The target was a DUF4276 family protein.

Target sequence: MEEYAYIEILVEDKSGGILVEQVMDKYVKDKQGITYRIHSFKGIGKIPLKTKRVSQIKSKRLLTDLPMYLKGMDSFLKNMPGKKAIFVILDSDDEDCAEMKRSLMQMYQELGIEIQVFFCIAIEEMEAWLLGDSDALLTAYPMAKRQFLQKYIQDSIVGTWEYLADIVYKGGLQALKRNASSYYEIGMFKCECARNIGVLLDIRKNASPSFNYFIGKLDTFYESGI

Starting minibinder sequence: SELERRYQRKYDAAAREFRAFQRRNMAELARVMRATGRAGGGERERLIARFKEIGREFQRRQLAYPGEDIIDLYFEELKALQ

This is the structural model for those sequences.
Amino acid sequence: MEEYAYIEILVEDKSGGILVEQVMDKYVKDKQGITYRIHSFKGIGKIPLKTKRVSQIKSKRLLTDLPMYLKGMDSFLKNMPGKKAIFVILDSDDEDCAEMKRSLMQMYQELGIEIQVFFCIAIEEMEAWLLGDSDALLTAYPMAKRQFLQKYIQDSIVGTWEYLADIVYKGGLQALKRNASSYYEIGMFKCECARNIGVLLDIRKNASPSFNYFIGKLDTFYESGI
Amino acid sequence: SELERRYQRKYDAAAREFRAFQRRNMAELARVMRATGRAGGGERERLIARFKEIGREFQRRQLAYPGEDIIDLYFEELKALQ
């Protein structure tokens, strides 16, 4: 049949890692000889070989350290059998997606590494992928505010997790902000949504163009002859 | 400070444990990839199944890794003292 395939996936934070895990488990379930690893950069992507002082650990942006990670992954994988790829999943935030992709492709070309890299940019945040499957969202959150969900235009806003909170959190974003004493609880909310909706996603029925771009690149890689 | 030292110990332990796991996981992945290249028939099918399992094991362990939570909680407690 076909040679085996291995995918390294880089995501920016923990909730993104949870979401992508659900997607990838569904993607590989009926396929032979394919597996993946996910690197979440907020807590994992830069785990030092030596202990650092916790007071000196800064939140690292994936883009700052990306060349180092790609070189390291290339060195590990390039001499192993089978086909390999690295998928980098990034939030666009408030940047122009086309310019961001051009910069990433230029950086990739300058690295000269052998492993192919796919850049997948979520618009504006990966929570947009959860909003792209309204059936899954409504199953996970039967009390969701359907009027807000119906008004959402896919991949079109800044403040996507805030809008998700208005849809699924009891009392909306304002209640979440009142009940959360810190950004840690906001992070917990995002992780809960990723898990609750992510487990129900239909990866072939999603309204998000950026989600479908990611799945399409997985298909391109999996179906390639190399 | 006592707050920093407490969280430092938690962070150090979690980091050591995860790095040890990562080395073992990478070594097993490399072994299975090489063995699959030499194998055929049922042995190849078994090795491909193990290959998938190695990826799932890494994913579960990475998402359960507490390092992110330890750092977040340190800064939240530090902020509360100010």

All structures here were computed, and every verdict on binding came from a prediction about the interface, not from a measurement.

## Mutant 1: position 58

The edit was tryptophan in place of Phe58, in binder helix 2. The starting design could not be placed reliably on the target, so the phenylalanine's contacts were unknown. With tryptophan in place, the binder was predicted to outperform the start, and it became the baseline. Trp58 lay against target Arg37 and His39 and hydrogen-bonded to the Ile38 backbone. Its indole offered a broader ring and an NH donor that phenylalanine lacks, which probably helped anchor the helix to this strand.

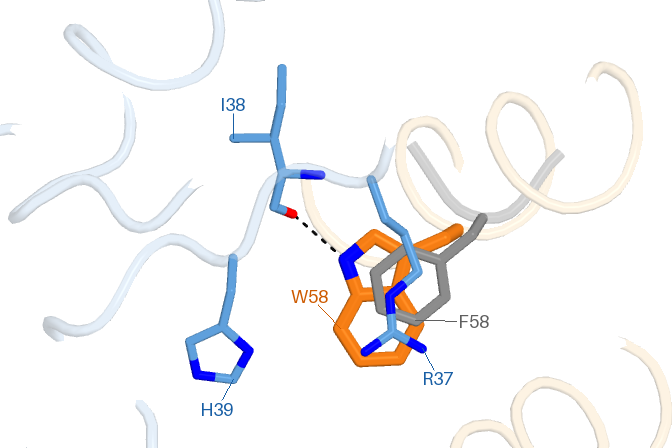
Tryptophan in place of Phe58 by target Arg37, Ile38 and His39, with the old side chain gray, the new one orange and target residues blue. Here and below, any dashes link polar atoms that lie close in one sampled model; the description keeps to bonds found in a majority of the models.

## Mutant 2: positions 26 and 52

Histidine went in place of Met26 (helix 1) and glutamine in place of Lys52 (helix 2). The methionine had rested on target Phe76, while the lysine had grazed target Lys31, Ile34 and Thr35. Set against the baseline, this mutant was modelled as a roughly equivalent binder, and it was not kept. His26 still met target Phe76, Gln52 brushed target Ile34 and Thr35, and binder Ile71 picked up target Val54. Both replacements apparently did much the same job as the originals.

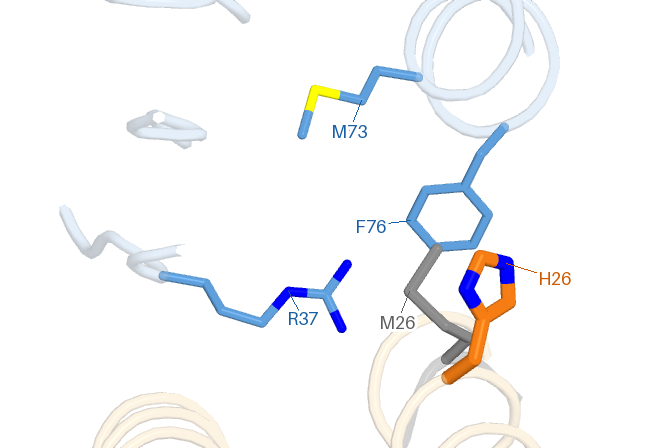
Histidine in place of Met26, with target Arg37, Met73 and Phe76.

## Mutant 3: position 68

Helix 3 received glutamine in place of Glu68, which had leaned on target Lys42. The change seemed to hurt predicted binding badly, and it was dropped. No dependable bound arrangement remained. Glutamine is similar in size but neutral, suggesting that negative charge mattered near that lysine.

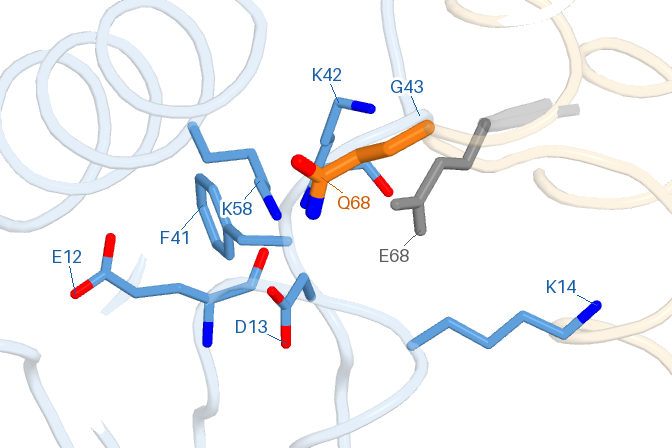
Glutamine in place of Glu68, overlaid on the baseline pose near target Asp13, Lys14 and Lys42.

## Mutant 4: positions 58 and 73

This mutant carried threonine in place of Trp58 and phenylalanine in place of Leu73 (helix 3). The tryptophan had engaged target Arg37, Ile38 and His39; the leucine had no consistent partner. The change hurt computed binding severely and was discarded. The binder could no longer be placed with confidence. Losing the indole was the likelier cause, given mutant 1, though the two edits were not separated.

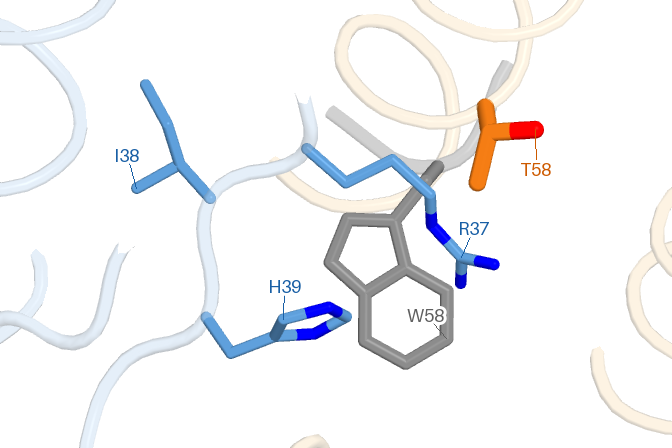
Threonine in place of Trp58, with target Arg37, Ile38 and His39.

## Mutant 5: positions 68 and 74

The edits, both in helix 3, were isoleucine in place of Glu68 and leucine in place of Tyr74. Only the glutamate had a regular partner, target Lys42. The call: predicted binding was down, and the baseline stood. The binder shifted, leaving Ile68 without a lasting contact and Leu74 against target His39 and Tyr69. Binder Asp69 lost its salt bridge to target Lys14, and binder Asp72 approached the like-charged target Asp65. New packing on target Phe41 and Met73 apparently did not offset the poorer charge pairing.

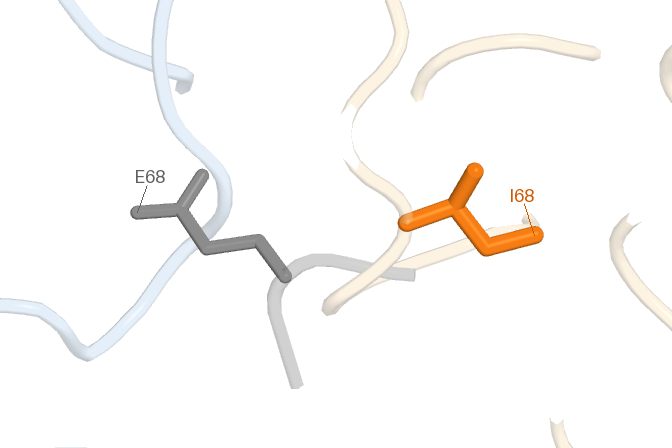
Isoleucine in place of Glu68, with the old binder overlaid on the new pose.

## Mutant 6: positions 33 and 34

Helix 1 took isoleucine in place of Met33 and glutamate in place of Arg34. Both old residues had touched target Met80; the methionine also met target Leu77 and Lys84 and made a backbone hydrogen bond to target Tyr4. Engineered into the baseline, the pair loosened modelled binding and was rejected. The binder's placement became uncertain. A branched side chain, a reversed charge or both may have disturbed the fit around target Met80.

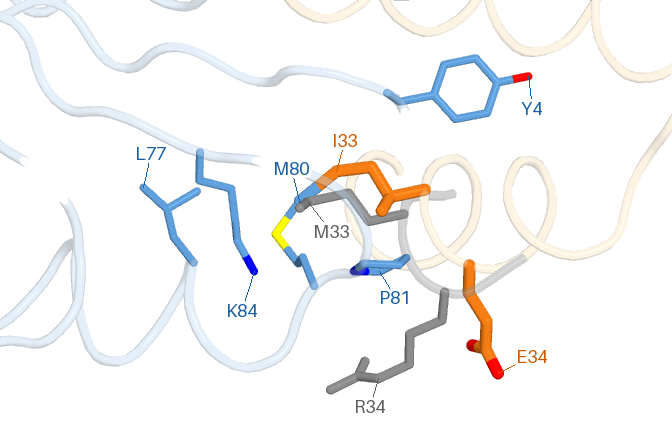
Isoleucine in place of Met33 and glutamate in place of Arg34, with target Tyr4, Leu77, Met80 and Lys84.

## Mutant 7: positions 4 and 71

Phenylalanine went in place of Glu4 (helix 1) and valine in place of Ile71 (helix 3). Neither old residue had touched the target consistently. With these edits, the binder was predicted to underperform the baseline by a wide margin, and neither was kept. No trustworthy complex emerged, and the earlier contacts did not explain the loss.

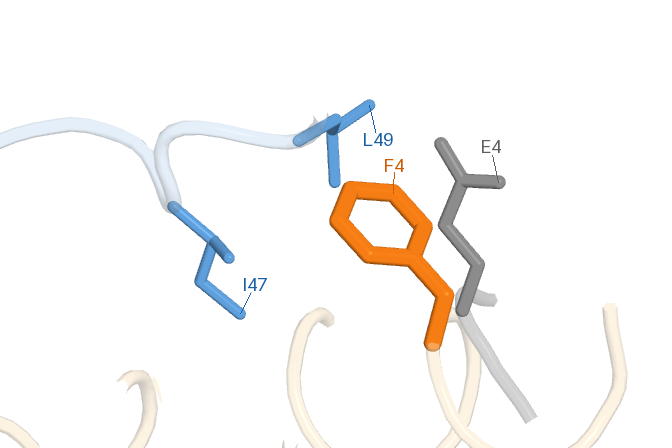
Phenylalanine in place of Glu4, overlaid on the baseline pose near target Ile47 and Leu49.

## Mutant 8: position 48

The edit was lysine in place of Ile48, a helix 2 residue that had sat against target Gly33. Compared with the baseline, the mutant was a weaker predicted binder and was set aside. Lys48 lay on target Tyr4 instead. Binder Met33 lost target Lys84, and binder Gln62 lost its hydrogen bond to the target Ile38 backbone. A compact hydrophobic group probably covered the glycine better than a long, charged one.

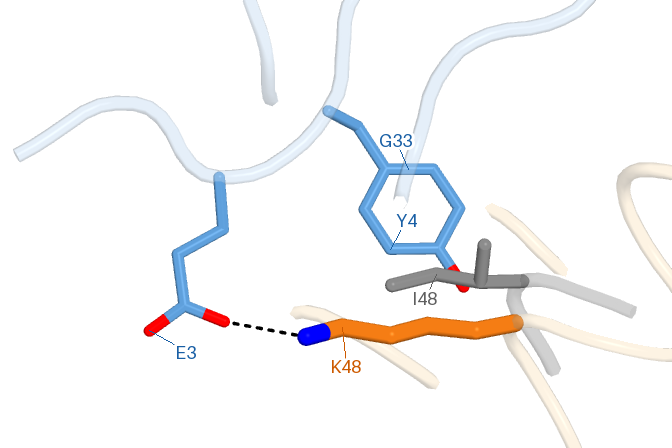
Lysine in place of Ile48, with target Glu3, Tyr4 and Gly33.

## Mutant 9: position 62

Helix 2 received asparagine in place of Gln62. The glutamine had hydrogen-bonded to the target backbone at Ile38 and Ser40 while resting against His39 and Ser40. The change sharply hurt predicted binding and was dropped. The mutant had no reliable docking position. Asparagine is one methylene shorter, so its amide plausibly fell short of the strand.

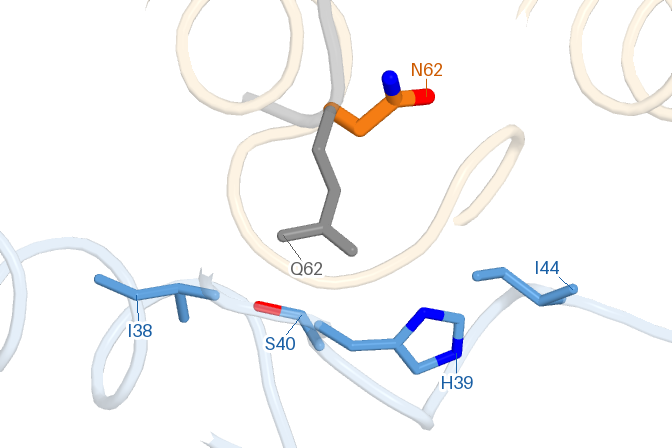
Asparagine in place of Gln62, overlaid on the baseline pose by target Ile38, His39 and Ser40.

## Mutant 10: positions 4 and 71

This mutant had alanine in place of Glu4 and leucine in place of Ile71, two residues without stable target partners. The call for the pair: computed binding was down, so the baseline stayed. Ala4 found no partner either, and Leu71 only skimmed target Val54. Binder Met33 lost target Lys84, and binder Tyr65 lost target Ile44. This suggested an indirect effect, which could not be assigned to either edit.

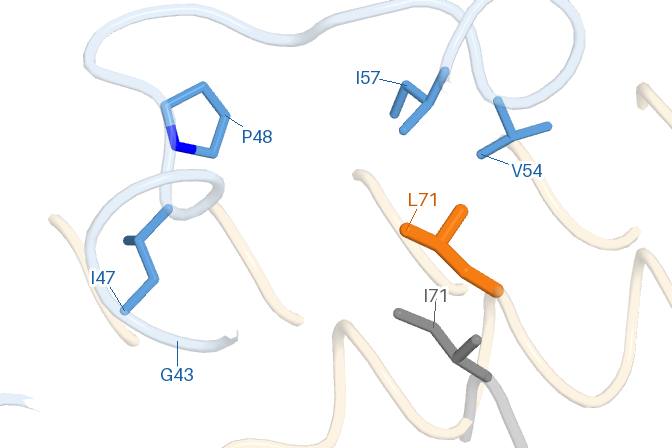
Leucine in place of Ile71, with target Pro48, Val54 and Ile57.

## Mutant 11: positions 33 and 37

Helix 1 took phenylalanine in place of Met33 and leucine in place of Gly37. The methionine had nestled among target Leu77, Met80 and Lys84, and the glycine had lightly touched target Tyr4 and Pro81. Built into the baseline, the edits greatly loosened predicted binding and were discarded. The complex could not be modelled with confidence. Both edits added bulk, so crowding was a plausible cause.

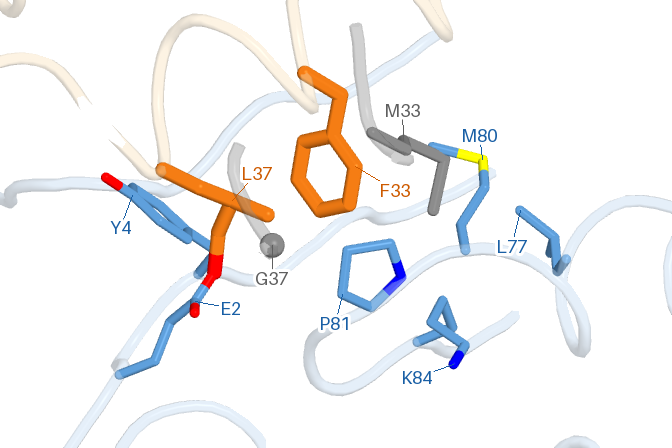
Phenylalanine in place of Met33 and leucine in place of Gly37, with target Tyr4, Met80 and Pro81.

## Mutant 12: positions 11 and 76

The edits were phenylalanine in place of Tyr11 (helix 1) and arginine in place of Glu76 (helix 3). The tyrosine had no persistent contact, and the glutamate had grazed target Ser181 and Ser182. With both in place, the binder roughly matched the baseline in prediction and was not adopted. Phe11 settled against target Pro48, Val54 and Ile57, while Arg76 had no regular partner. Binder Lys52 gained packing on target Thr35, and binder Ile48 lost target Gly33. Gains and losses may have cancelled.

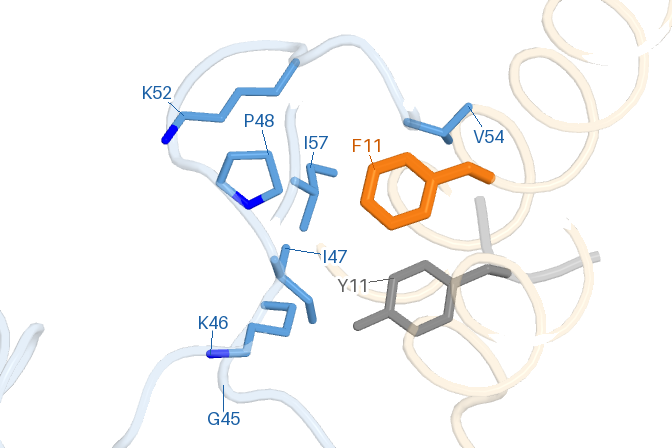
Phenylalanine in place of Tyr11, with target Pro48, Val54 and Ile57.

## Mutant 13: position 33

The sole edit was glutamine in place of Met33, whose side chain had met target Leu77, Met80 and Lys84. Set against the baseline, the mutant was computed to be a weaker binder and was not kept. Its position on the target was unresolved. Glutamine has similar reach but a polar tip, which probably suited this largely hydrophobic patch less well.

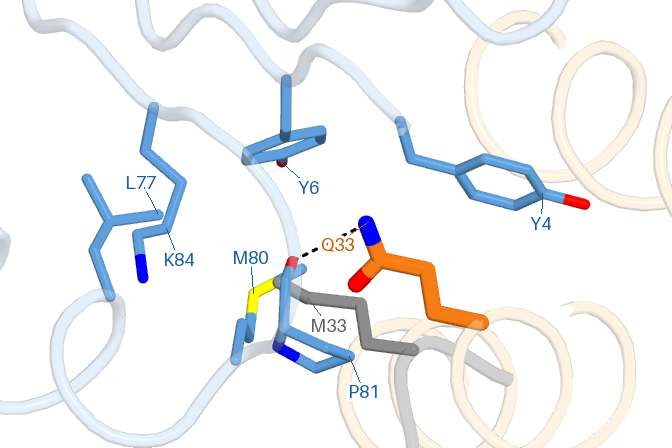
Glutamine in place of Met33, with target Leu77, Met80 and Lys84.

## Mutant 14: position 51

Helix 2 received leucine in place of Phe51, which had pressed against target Tyr4 and Thr35. The change seemed to help predicted binding greatly, and this mutant became the baseline. Leu51 kept both partners. Binder Tyr11 gained a hydrogen bond to the target Lys46 backbone, and binder Lys52 settled onto target Thr35. Binder Met33 traded target Leu77 and Lys84 for Tyr6. The smaller side chain may have let the helices seat more comfortably.

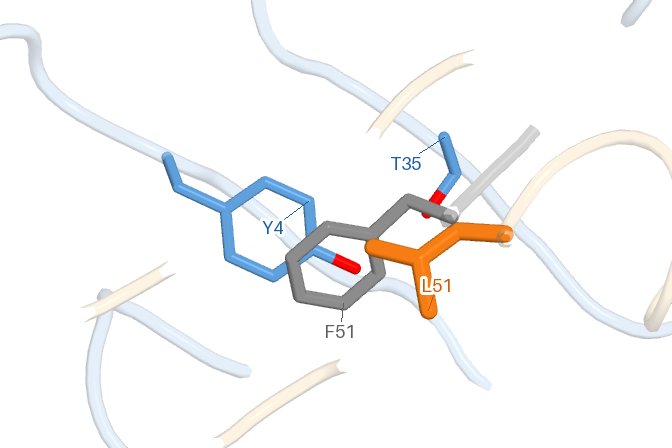
Leucine in place of Phe51, with target Tyr4 and Thr35.

## Mutant 15: positions 8 and 59

Glutamate went in place of Gln8 (helix 1) and asparagine in place of Gln59 (helix 2). Gln8 had touched target Arg53 and hydrogen-bonded to the target backbone at Lys52 and Val54. Gln59 had touched target Glu21 and bonded to the target Gly17 backbone. The change helped modelled binding, and both edits entered the baseline.

The binder shifted, with Glu8 against target Ile47 and Asn59 contacting target Ile38 and hydrogen-bonding to its backbone. Binder Tyr11 exchanged its bond to the target backbone at Lys46 for one at Gly43. Another attachment to the strand held by Trp58 may have contributed, but neither edit was tried alone.

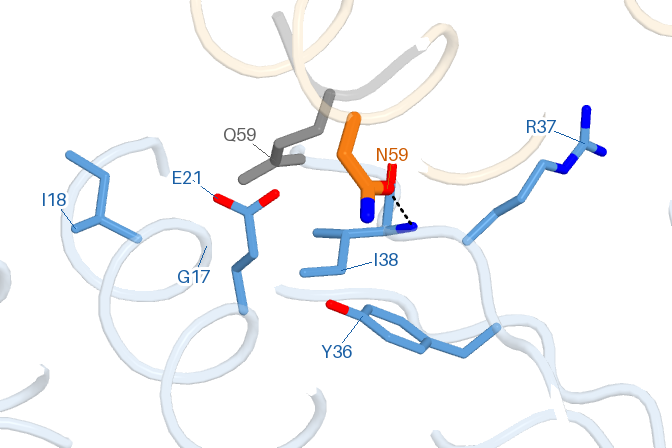
Asparagine in place of Gln59, with target Gly17, Glu21 and Ile38.

## Mutant 16: positions 26 and 76

Aspartate went in place of both Met26 and Glu76, which had rested on target Phe76 and Ser182, respectively. The call: predicted binding was up, and both edits were kept. Asp26 retained target Phe76 and added a salt bridge to target Arg37. Asp76 lay against target Ser182 and Tyr183 and hydrogen-bonded to the target backbone at Tyr183 and Tyr184. Either short carboxylate could have accounted for the gain, one by pairing charges and the other by accepting bonds from backbone NH groups.

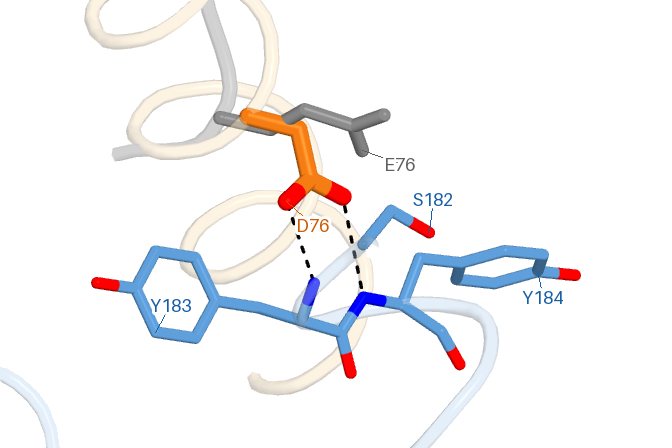
Aspartate in place of Glu76, with target Ser182, Tyr183 and Tyr184.

## The best design and the target's preferences

Mutant 16 was the best overall, with a confidently modelled interface and predicted binding far better than the start's. It carried the new residues Glu8, Asp26, Leu51, Trp58, Asn59 and Asp76.

Final sequence: SELERRYERKYDAAAREFRAFQRRNDAELARVMRATGRAGGGERERLIARLKEIGREWNRRQLAYPGEDIIDLYFDELKALQ

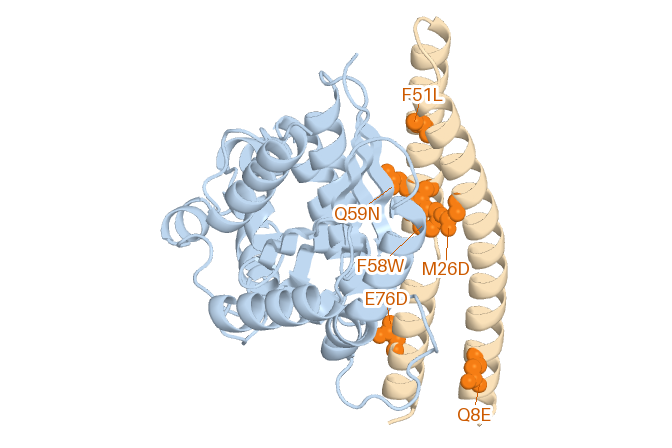
The whole final complex, with the target pale blue, the binder pale orange and side chains that differ from the start as orange spheres.

The predictions favored a binder that gripped the target strand from Arg37 to Ser40, using tryptophan at binder position 58 and the full reach of glutamine at 62. They also favored aliphatic, hydrophobic side chains nearby: methionine at 33 against target Tyr6 and Met80, isoleucine at 48 against target Gly33, and leucine at 51 against target Tyr4. Glutamate was preferred at 68, near target Lys14 and Lys42. Binder Glu8 with Asn59, and Asp26 with Asp76, were supported only as pairs.

The predictions disfavored removing the indole at 58, shortening the amide at 62, neutralizing 68, putting glutamine at 33 or lysine at 48, and keeping the bulkier phenylalanine at 51.